# Mutations in a minibinder against a Serratia pyocin domain

The target is an S-type pyocin domain-containing protein from an unclassified Serratia; the sequence shown may be a single domain.

Target sequence: MILSGIYGETNAKGKYSGRDYNTDQAGGPIQNLDWKTANIDQAGADKVRLHTGRFEDSPENKVMIDRLEKILQGKLQATDTDKRFYTHEIRELERYRALGIPDGTTPKNSYEVWNNTHTATLEDYQLSSDENLLYTPEALK

Starting 78-residue binder: MASRSSRSRRAARAAAMKERLAGFSEEELLELMEALIERAAEIGPGRLSSRARNILDFFRRYPRQASVEQMVEVLLEL

Predicted structure:
Amino acid sequence: MILSGIYGETNAKGKYSGRDYNTDQAGGPIQNLDWKTANIDQAGADKVRLHTGRFEDSPENKVMIDRLEKILQGKLQATDTDKRFYTHEIRELERYRALGIPDGTTPKNSYEVWNNTHTATLEDYQLSSDENLLYTPEALK
Amino acid sequence: MASRSSRSRRAARAAAMKERLAGFSEEELLELMEALIERAAEIGPGRLSSRARNILDFFRRYPRQASVEQMVEVLLEL
């Protein structure tokens, strides 16, 4: 039995992120994915809004989501940061789904679920925990 | 490991902190969260446990997800 939800237990440290997490509660094994191949489209942006919306208001995410909308409208050129944010949120949603968490809902142990899936998603893309990899300076202001 | 008397004092501090926070509005809790983030930056990243650092990352991104229990966990380290 995995006990992470009871005690906030972690059993590994992310190779790239350096974050402690529980590999058994991360929504599946680490993959070897590439954010550089991202094709930002409306279907993916809908998934980003779906997943970020479960956490309610987030000033950082609002900035990044506004950027995605401008990219879809052709008003802004996607940067590497936009591609990393986009792929990260979609992949994190996939991990939430693999854990059996209904779309748009907040699980009881919200922090633990987020920490395990967020960390595993960084590892999926070989990213450190540097917030500048996922967020523009304007978003972090 | 903490001694029995040390654990009792920590539990009493946690209970006192929870009582103080029970009356806070959502906006007051958000202001406290911002203060916790600032205080953590002042003392340096190596002074906090990995768990406390990760909880603060969560608060920064998702302020509406903050819980009193986790705020108290961070407060006890500061």
């Amino acid at each position: 039995m995995i006990l992470s939800g009871i005690y906030g237990e972690t059993n590994a440290k992310g190779k790239y992120s350096g974050r402690d997490y529980n590999t058994d509660q991360a929504g599946g094994p680490i993959q070897n994915l590439d954010w550089k191949t991202a094709n930002i489209d409306q279907a993916g942006a809908d998934k980003v809004r779906l997943h970020t919306g479960r956490f309610e208001d987030s000033p950082e995410n609002k900035v990044m989501i506004d950027r995605l909308e401008k990219i879809l409208q052709g008003k802004l050129q996607a940067t590497d940061t936009d591609k990393r944010f986009y792929t990260h949120e979609i992949r994190e949603l996939e991990r939430y789904r693999a854990l059996g968490i209904p779309d748009g809902t907040t699980p009881k142990n919200s922090y633990e679920v987020w920490n395990n899936t967020h960390t595993a998603t960084l590892e999926d893309y070989q990213l450190s925990s540097d917030e500048n990899l996922l967020y523009t300076p304007e978003a972090l202001k | 490991m903490a001694s029995r008397s040390s654990r009792s004092r920590r539990a009493a501090r946690a209970a006192a902190m929870k009582e103080r926070l029970a009356g806070f509005s959502e906006e007051e809790l958000l202001e406290l969260m911002e203060a916790l983030i600032e205080r953590a930056a002042e003392i340096g990243p190596g002074r906090l446990s990995s768990r406390a650092r990760n909880i603060l990352d969560f608060f920064r991104r998702y302020p509406r997800q903050a819980s009193v229990e986790q705020m108290v966990e961070v407060l006890l380290e500061l």

The mostly helical target site combines aromatic residues (F55, Y111, W114) with charged ones, including R19, D20 and E131. The binder faces it mainly with helix 3 and the following loop. All structures and binding effects here are computed, not measured. Each round mutates the reference, the best design so far.

## Helix 4 and the later turns of helix 3

Round 1 combines V68I and Q70E in helix 4, and the design is predicted to bind better. Binder position 68 has no stable target contact in either form, while E70 lies against target Y111 as Q70 did. Elsewhere, binder R51 gains a hydrogen bond to the target G8 backbone, while binder R61 and Q65 lose backbone hydrogen bonds. These contacts do not single out either mutation, and both enter the reference.

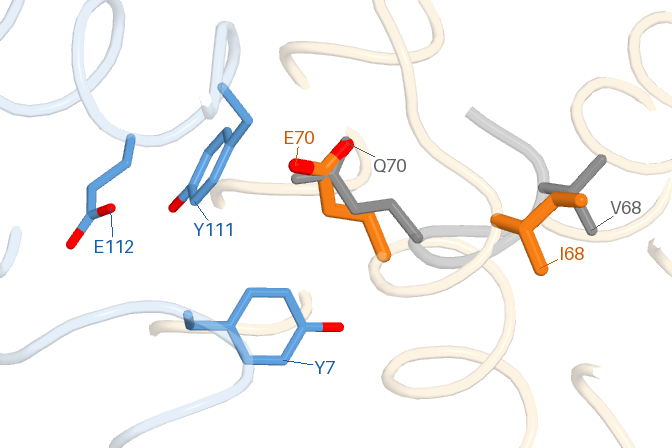
Q70E and V68I with target Y7, Y111 and E112; old side chains are gray, new ones orange and target residues blue. These views use one predicted model apiece and draw its polar contacts as dashes; the discussion ignores those that don't recur across predictions.

In round 2, R60Y in helix 3 is expected to reduce affinity sharply. Both side chains only graze target E60 and E131, with tyrosine also brushing L140. Losing a positive charge beside these glutamates may be the cost, though such faint contacts hardly explain its size.

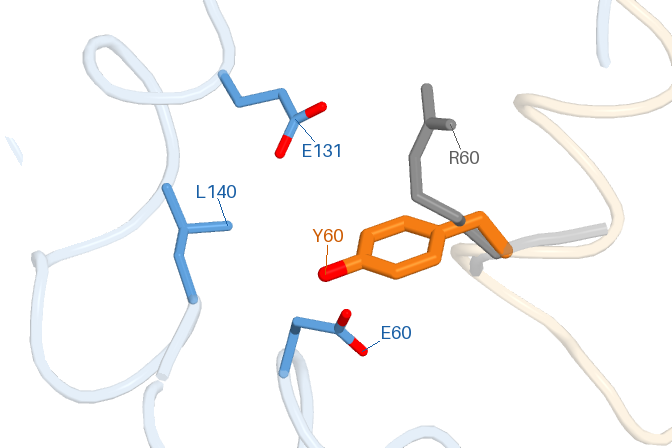
R60Y with target E60, E131 and L140.

Round 3 pairs F58L in helix 3 with E70K, and the design is predicted to bind much worse. In the reference, binder F58 rests against target S110, Y111 and W114, and binder E70 against Y111. The variant cannot be placed reliably. Either the lost aromatic ring or the charge reversal could be responsible.

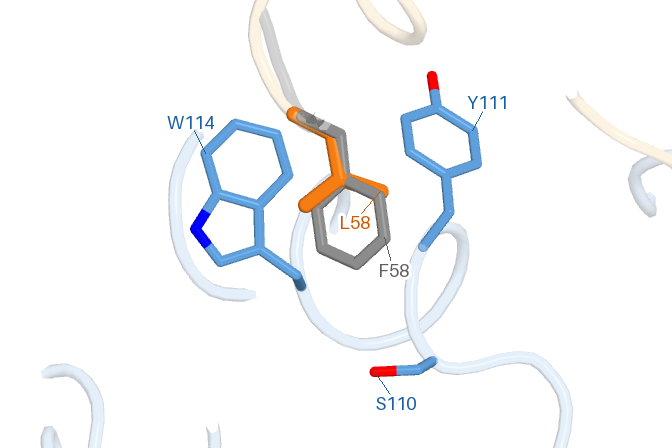
F58L, overlaid on the earlier pose, with target S110, Y111 and W114.

## The loop and helix 3

The loop mutations Y62A and Q65P, in round 4, are together predicted to be very harmful. Binder Y62 covers target F55, S58 and W114 and hydrogen-bonds to N61. Binder Q65 touches target F55 and hydrogen-bonds to E56, T106 and S110. The variant removes both side chains and has no dependable pose, leaving their separate effects unresolved.

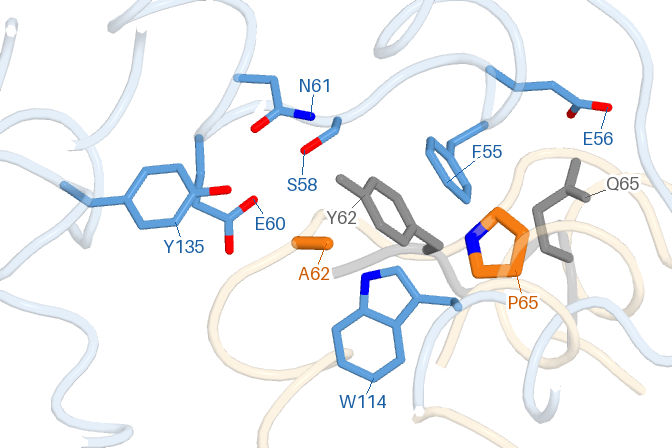
Y62A and Q65P, overlaid on the earlier pose, with target F55, E56, S58, N61 and W114.

Round 5 tests R51E in helix 3, which is predicted to be harmless but no improvement, so the reference stands. Arginine lies against target Y7 and hydrogen-bonds to the G8 backbone, whereas glutamate only skims Y7 and Y111. Tolerance of a reversed charge suggests that this position contributes little.

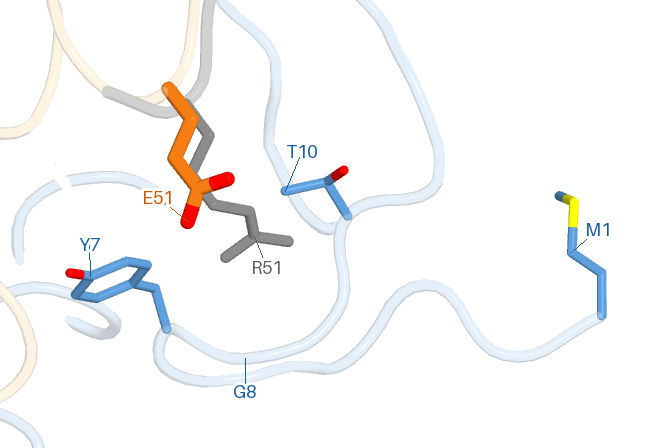
R51E with target Y7, G8 and T10.

With Y62P in round 6, affinity is expected to fall steeply. No reliable pose retains the tyrosine's contacts with target F55, S58, N61 and W114. Proline also restricts the backbone and lacks an amide hydrogen, so a distorted loop could matter as well as the missing ring.

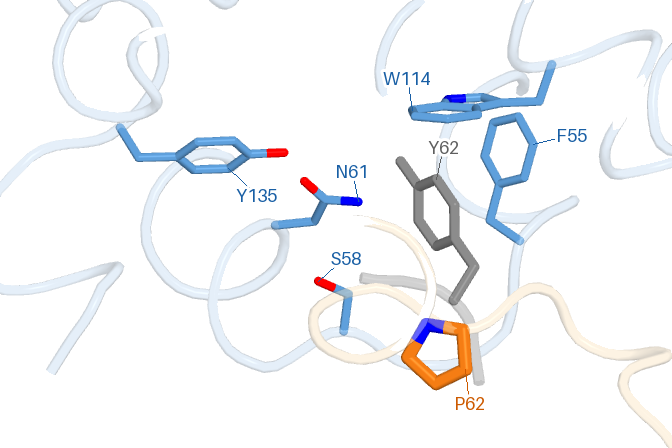
Y62P with target F55, S58, N61 and W114.

Round 7 introduces I55L in helix 3, which is expected to enhance affinity. Both isomers lie against target Y111, while binder R61 gains hydrogen bonds to target Y135 and the S58 backbone. Leucine favors helices more than isoleucine does and may seat this one better, despite binder E70 now approaching the like-charged target E112. L55 joins the reference.

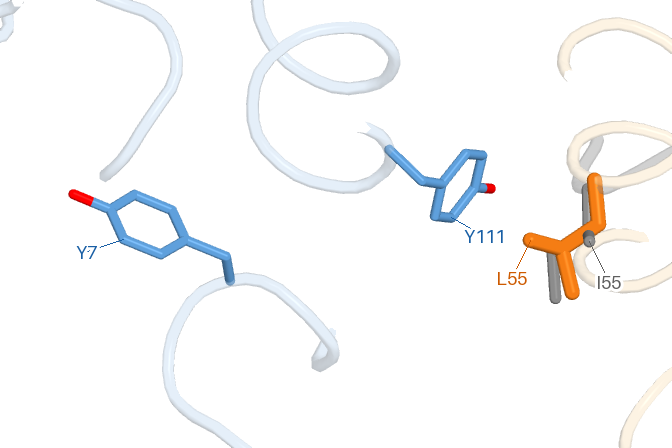
I55L with target Y7 and Y111.

In round 8, F58M with the loop mutation R64L is predicted to bind far worse, and no trustworthy pose emerges. Binder R64 only grazes target E56 and D57, whereas binder F58 is set against target S110, Y111 and W114. Exchanging the ring for a flexible chain is the likelier cause, although it is not isolated.

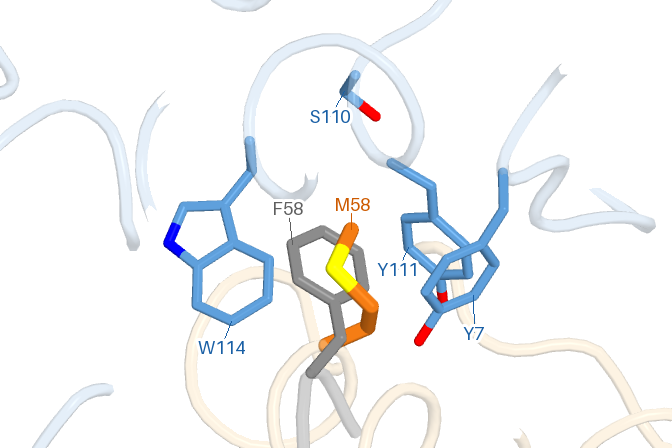
F58M with target S110, Y111 and W114.

F58R alone, in round 9, is predicted to be severely harmful. The model again cannot place the binder with confidence. The patch formed by target S110, Y111 and W114 probably needs a flat, nonpolar partner, a reading consistent with the leucine and methionine variants too.

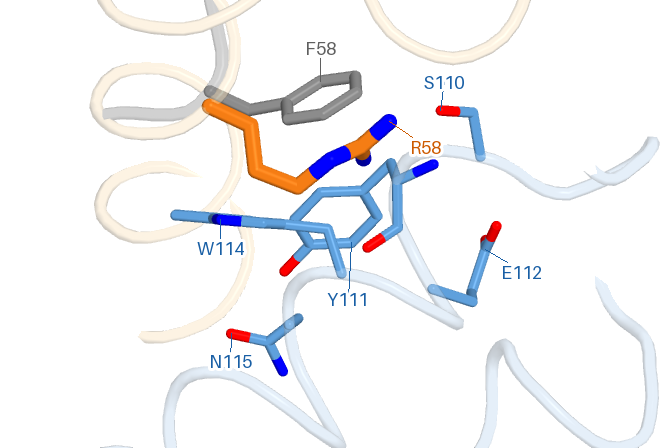
F58R, overlaid on the earlier pose, with target S110, Y111 and W114.

Round 10 makes Y62A alone, and it is predicted to be helpful. Alanine keeps the contact with target F55 but gives up S58, N61 and W114. Binder R61 now lies against target F55 and forms salt bridges with E89 and E92, in place of its links to E131 and the S58 backbone. Binder D57 also leaves the vicinity of the like-charged target E131.

Removing the ring plausibly lets R61 settle beside these glutamates, without the backbone constraint of proline. The result also points to Q65P as the problem in round 4, although that design lacked L55. A62 is carried forward.

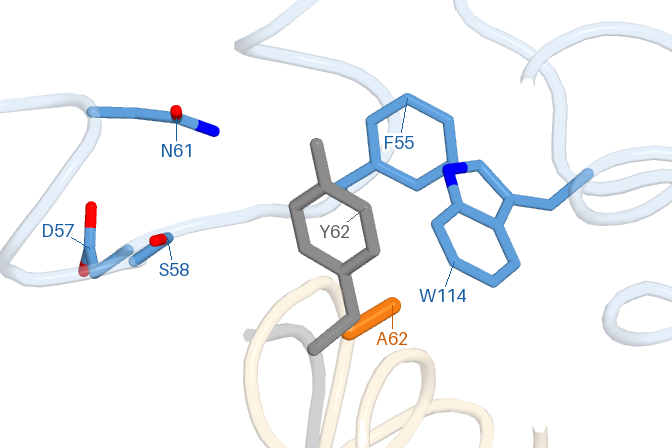
Y62A with target F55, S58, N61 and W114.

## The binder's periphery and polar contacts

In round 11, S8A in helix 1 and F24W in a loop leave predicted binding essentially unchanged. Neither position holds a lasting target contact before or after mutation, which fits the outcome. Neither mutation is kept.

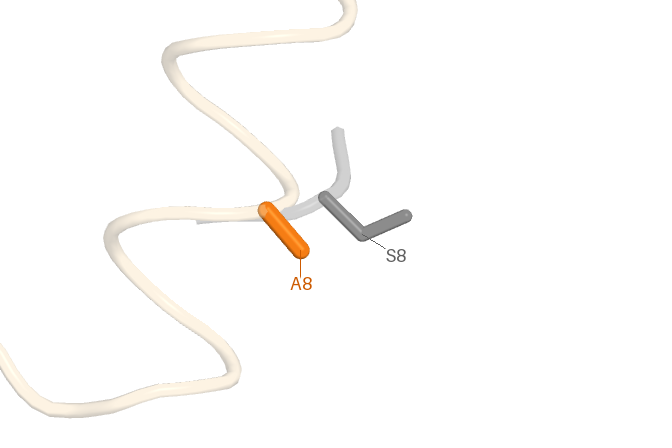
S8A, with no target residue close enough to draw.

Round 12 combines S50H and R51N in helix 3, and affinity is expected to drop greatly. Binder S50 hydrogen-bonds to target D20, while binder R51 only brushes target G8 and Y111. The variant's pose is unreliable. Since position 51 accepted glutamate earlier, a bulky histidine displacing the serine hydroxyl is the stronger suspect, but this remains an inference.

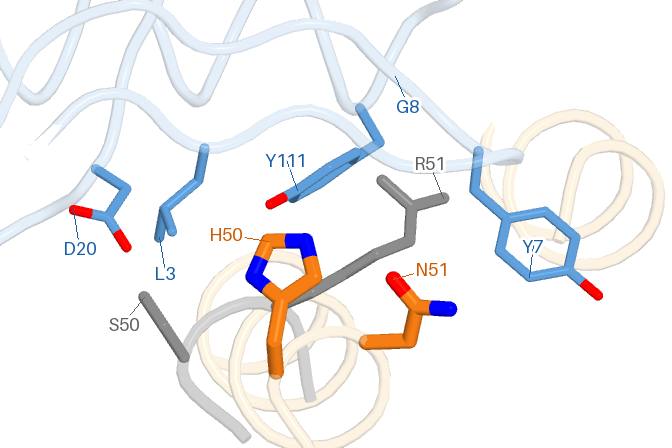
S50H and R51N, overlaid on the earlier pose, with target G8, D20 and Y111.

N54D, in helix 3, is predicted to bind worse in round 13. Asparagine hydrogen-bonds to target R19 and N115 and lies against Y111. Aspartate keeps the Y111 contact and forms a salt bridge with R19, but loses N115. The neutral amide, which both donates and accepts hydrogen bonds, seems the better fit, especially as binder D57 already pairs with target R19.

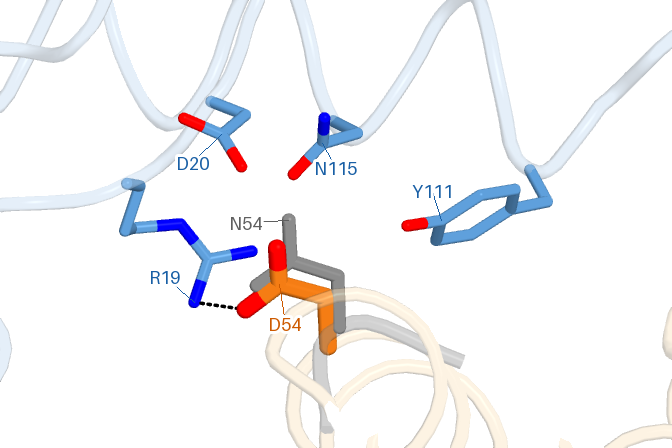
N54D with target R19, D20, Y111 and N115.

Round 14 tests the loop mutation S67T, which is predicted to be neutral and is not retained. Neither residue engages the target consistently, so the extra methyl group apparently has little to act on.

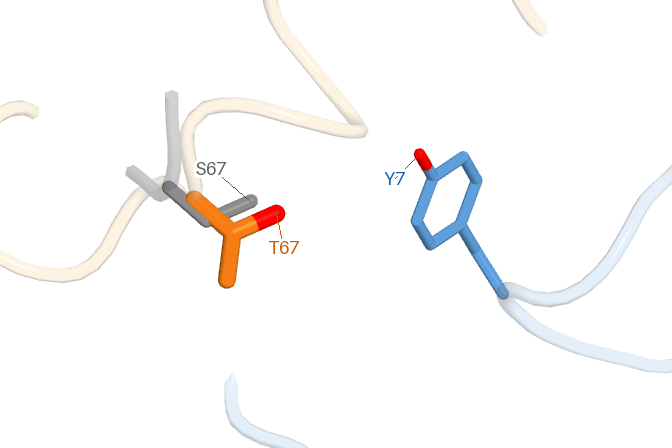
S67T with target Y7.

In round 15, L55M with Q65G is predicted to bind much worse, with no credible pose. In the reference, binder L55 rests on target Y111, and binder Q65 hydrogen-bonds to target T106, S110 and the R54 backbone. Glycine cannot supply those side-chain bonds and may loosen the loop. This agrees with the suspicion about Q65P, though methionine may share the blame.

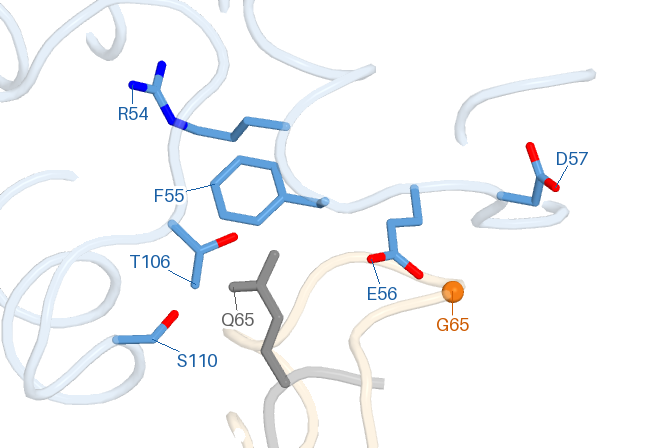
Q65G, overlaid on the earlier pose, with target R54, T106 and S110.

Round 16 makes F24W alone, with no appreciable change in expected affinity. Neither ring makes a steady contact with the target, and the reference stays.

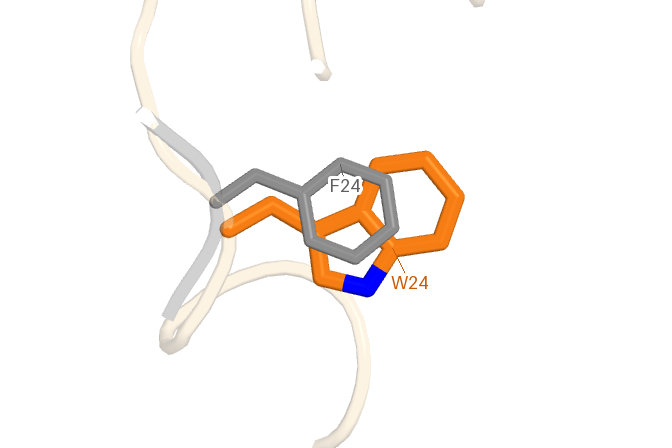
F24W, with no target residue close enough to draw.

## What the target wants from a binder

The best design is the round 10 reference, carrying I55L, Y62A, V68I and Q70E. It has a confidently modelled interface and is predicted to bind far better than the start.

Final sequence: MASRSSRSRRAARAAAMKERLAGFSEEELLELMEALIERAAEIGPGRLSSRARNLLDFFRRAPRQASIEEMVEVLLEL

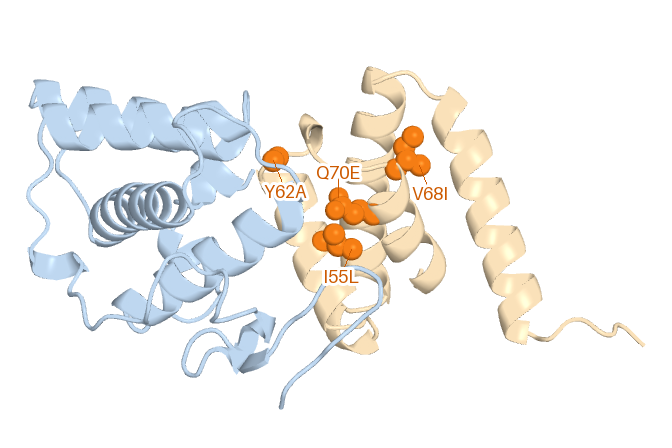
The final complex, with the target pale blue, the binder pale orange and side chains that differ from the start as orange spheres.

The predictions favor a nonpolar center, with binder F58 against target S110, Y111 and W114, and binder L55 against Y111. At binder position 62 they favor a small alanine on target F55, which appears to give binder R61 access to target E89 and E92.

Around this center, they favor neutral hydrogen-bonding side chains: binder N54 for target R19 and N115 and, on less direct evidence, S50 for target D20 and Q65 for target T106 and S110. Complementary charges complete the modelled interface, pairing binder D57 with target R19, binder R60 with target E131, and binder R64 with target E56.

On the binder, the predictions argue against nonaromatic replacements for F58, aspartate at 54, tyrosine at 60, proline at 62 and, probably, removing the glutamine at 65. The mutations tried at binder positions 8, 24 and 67, away from steady target contact, offer no predicted gain.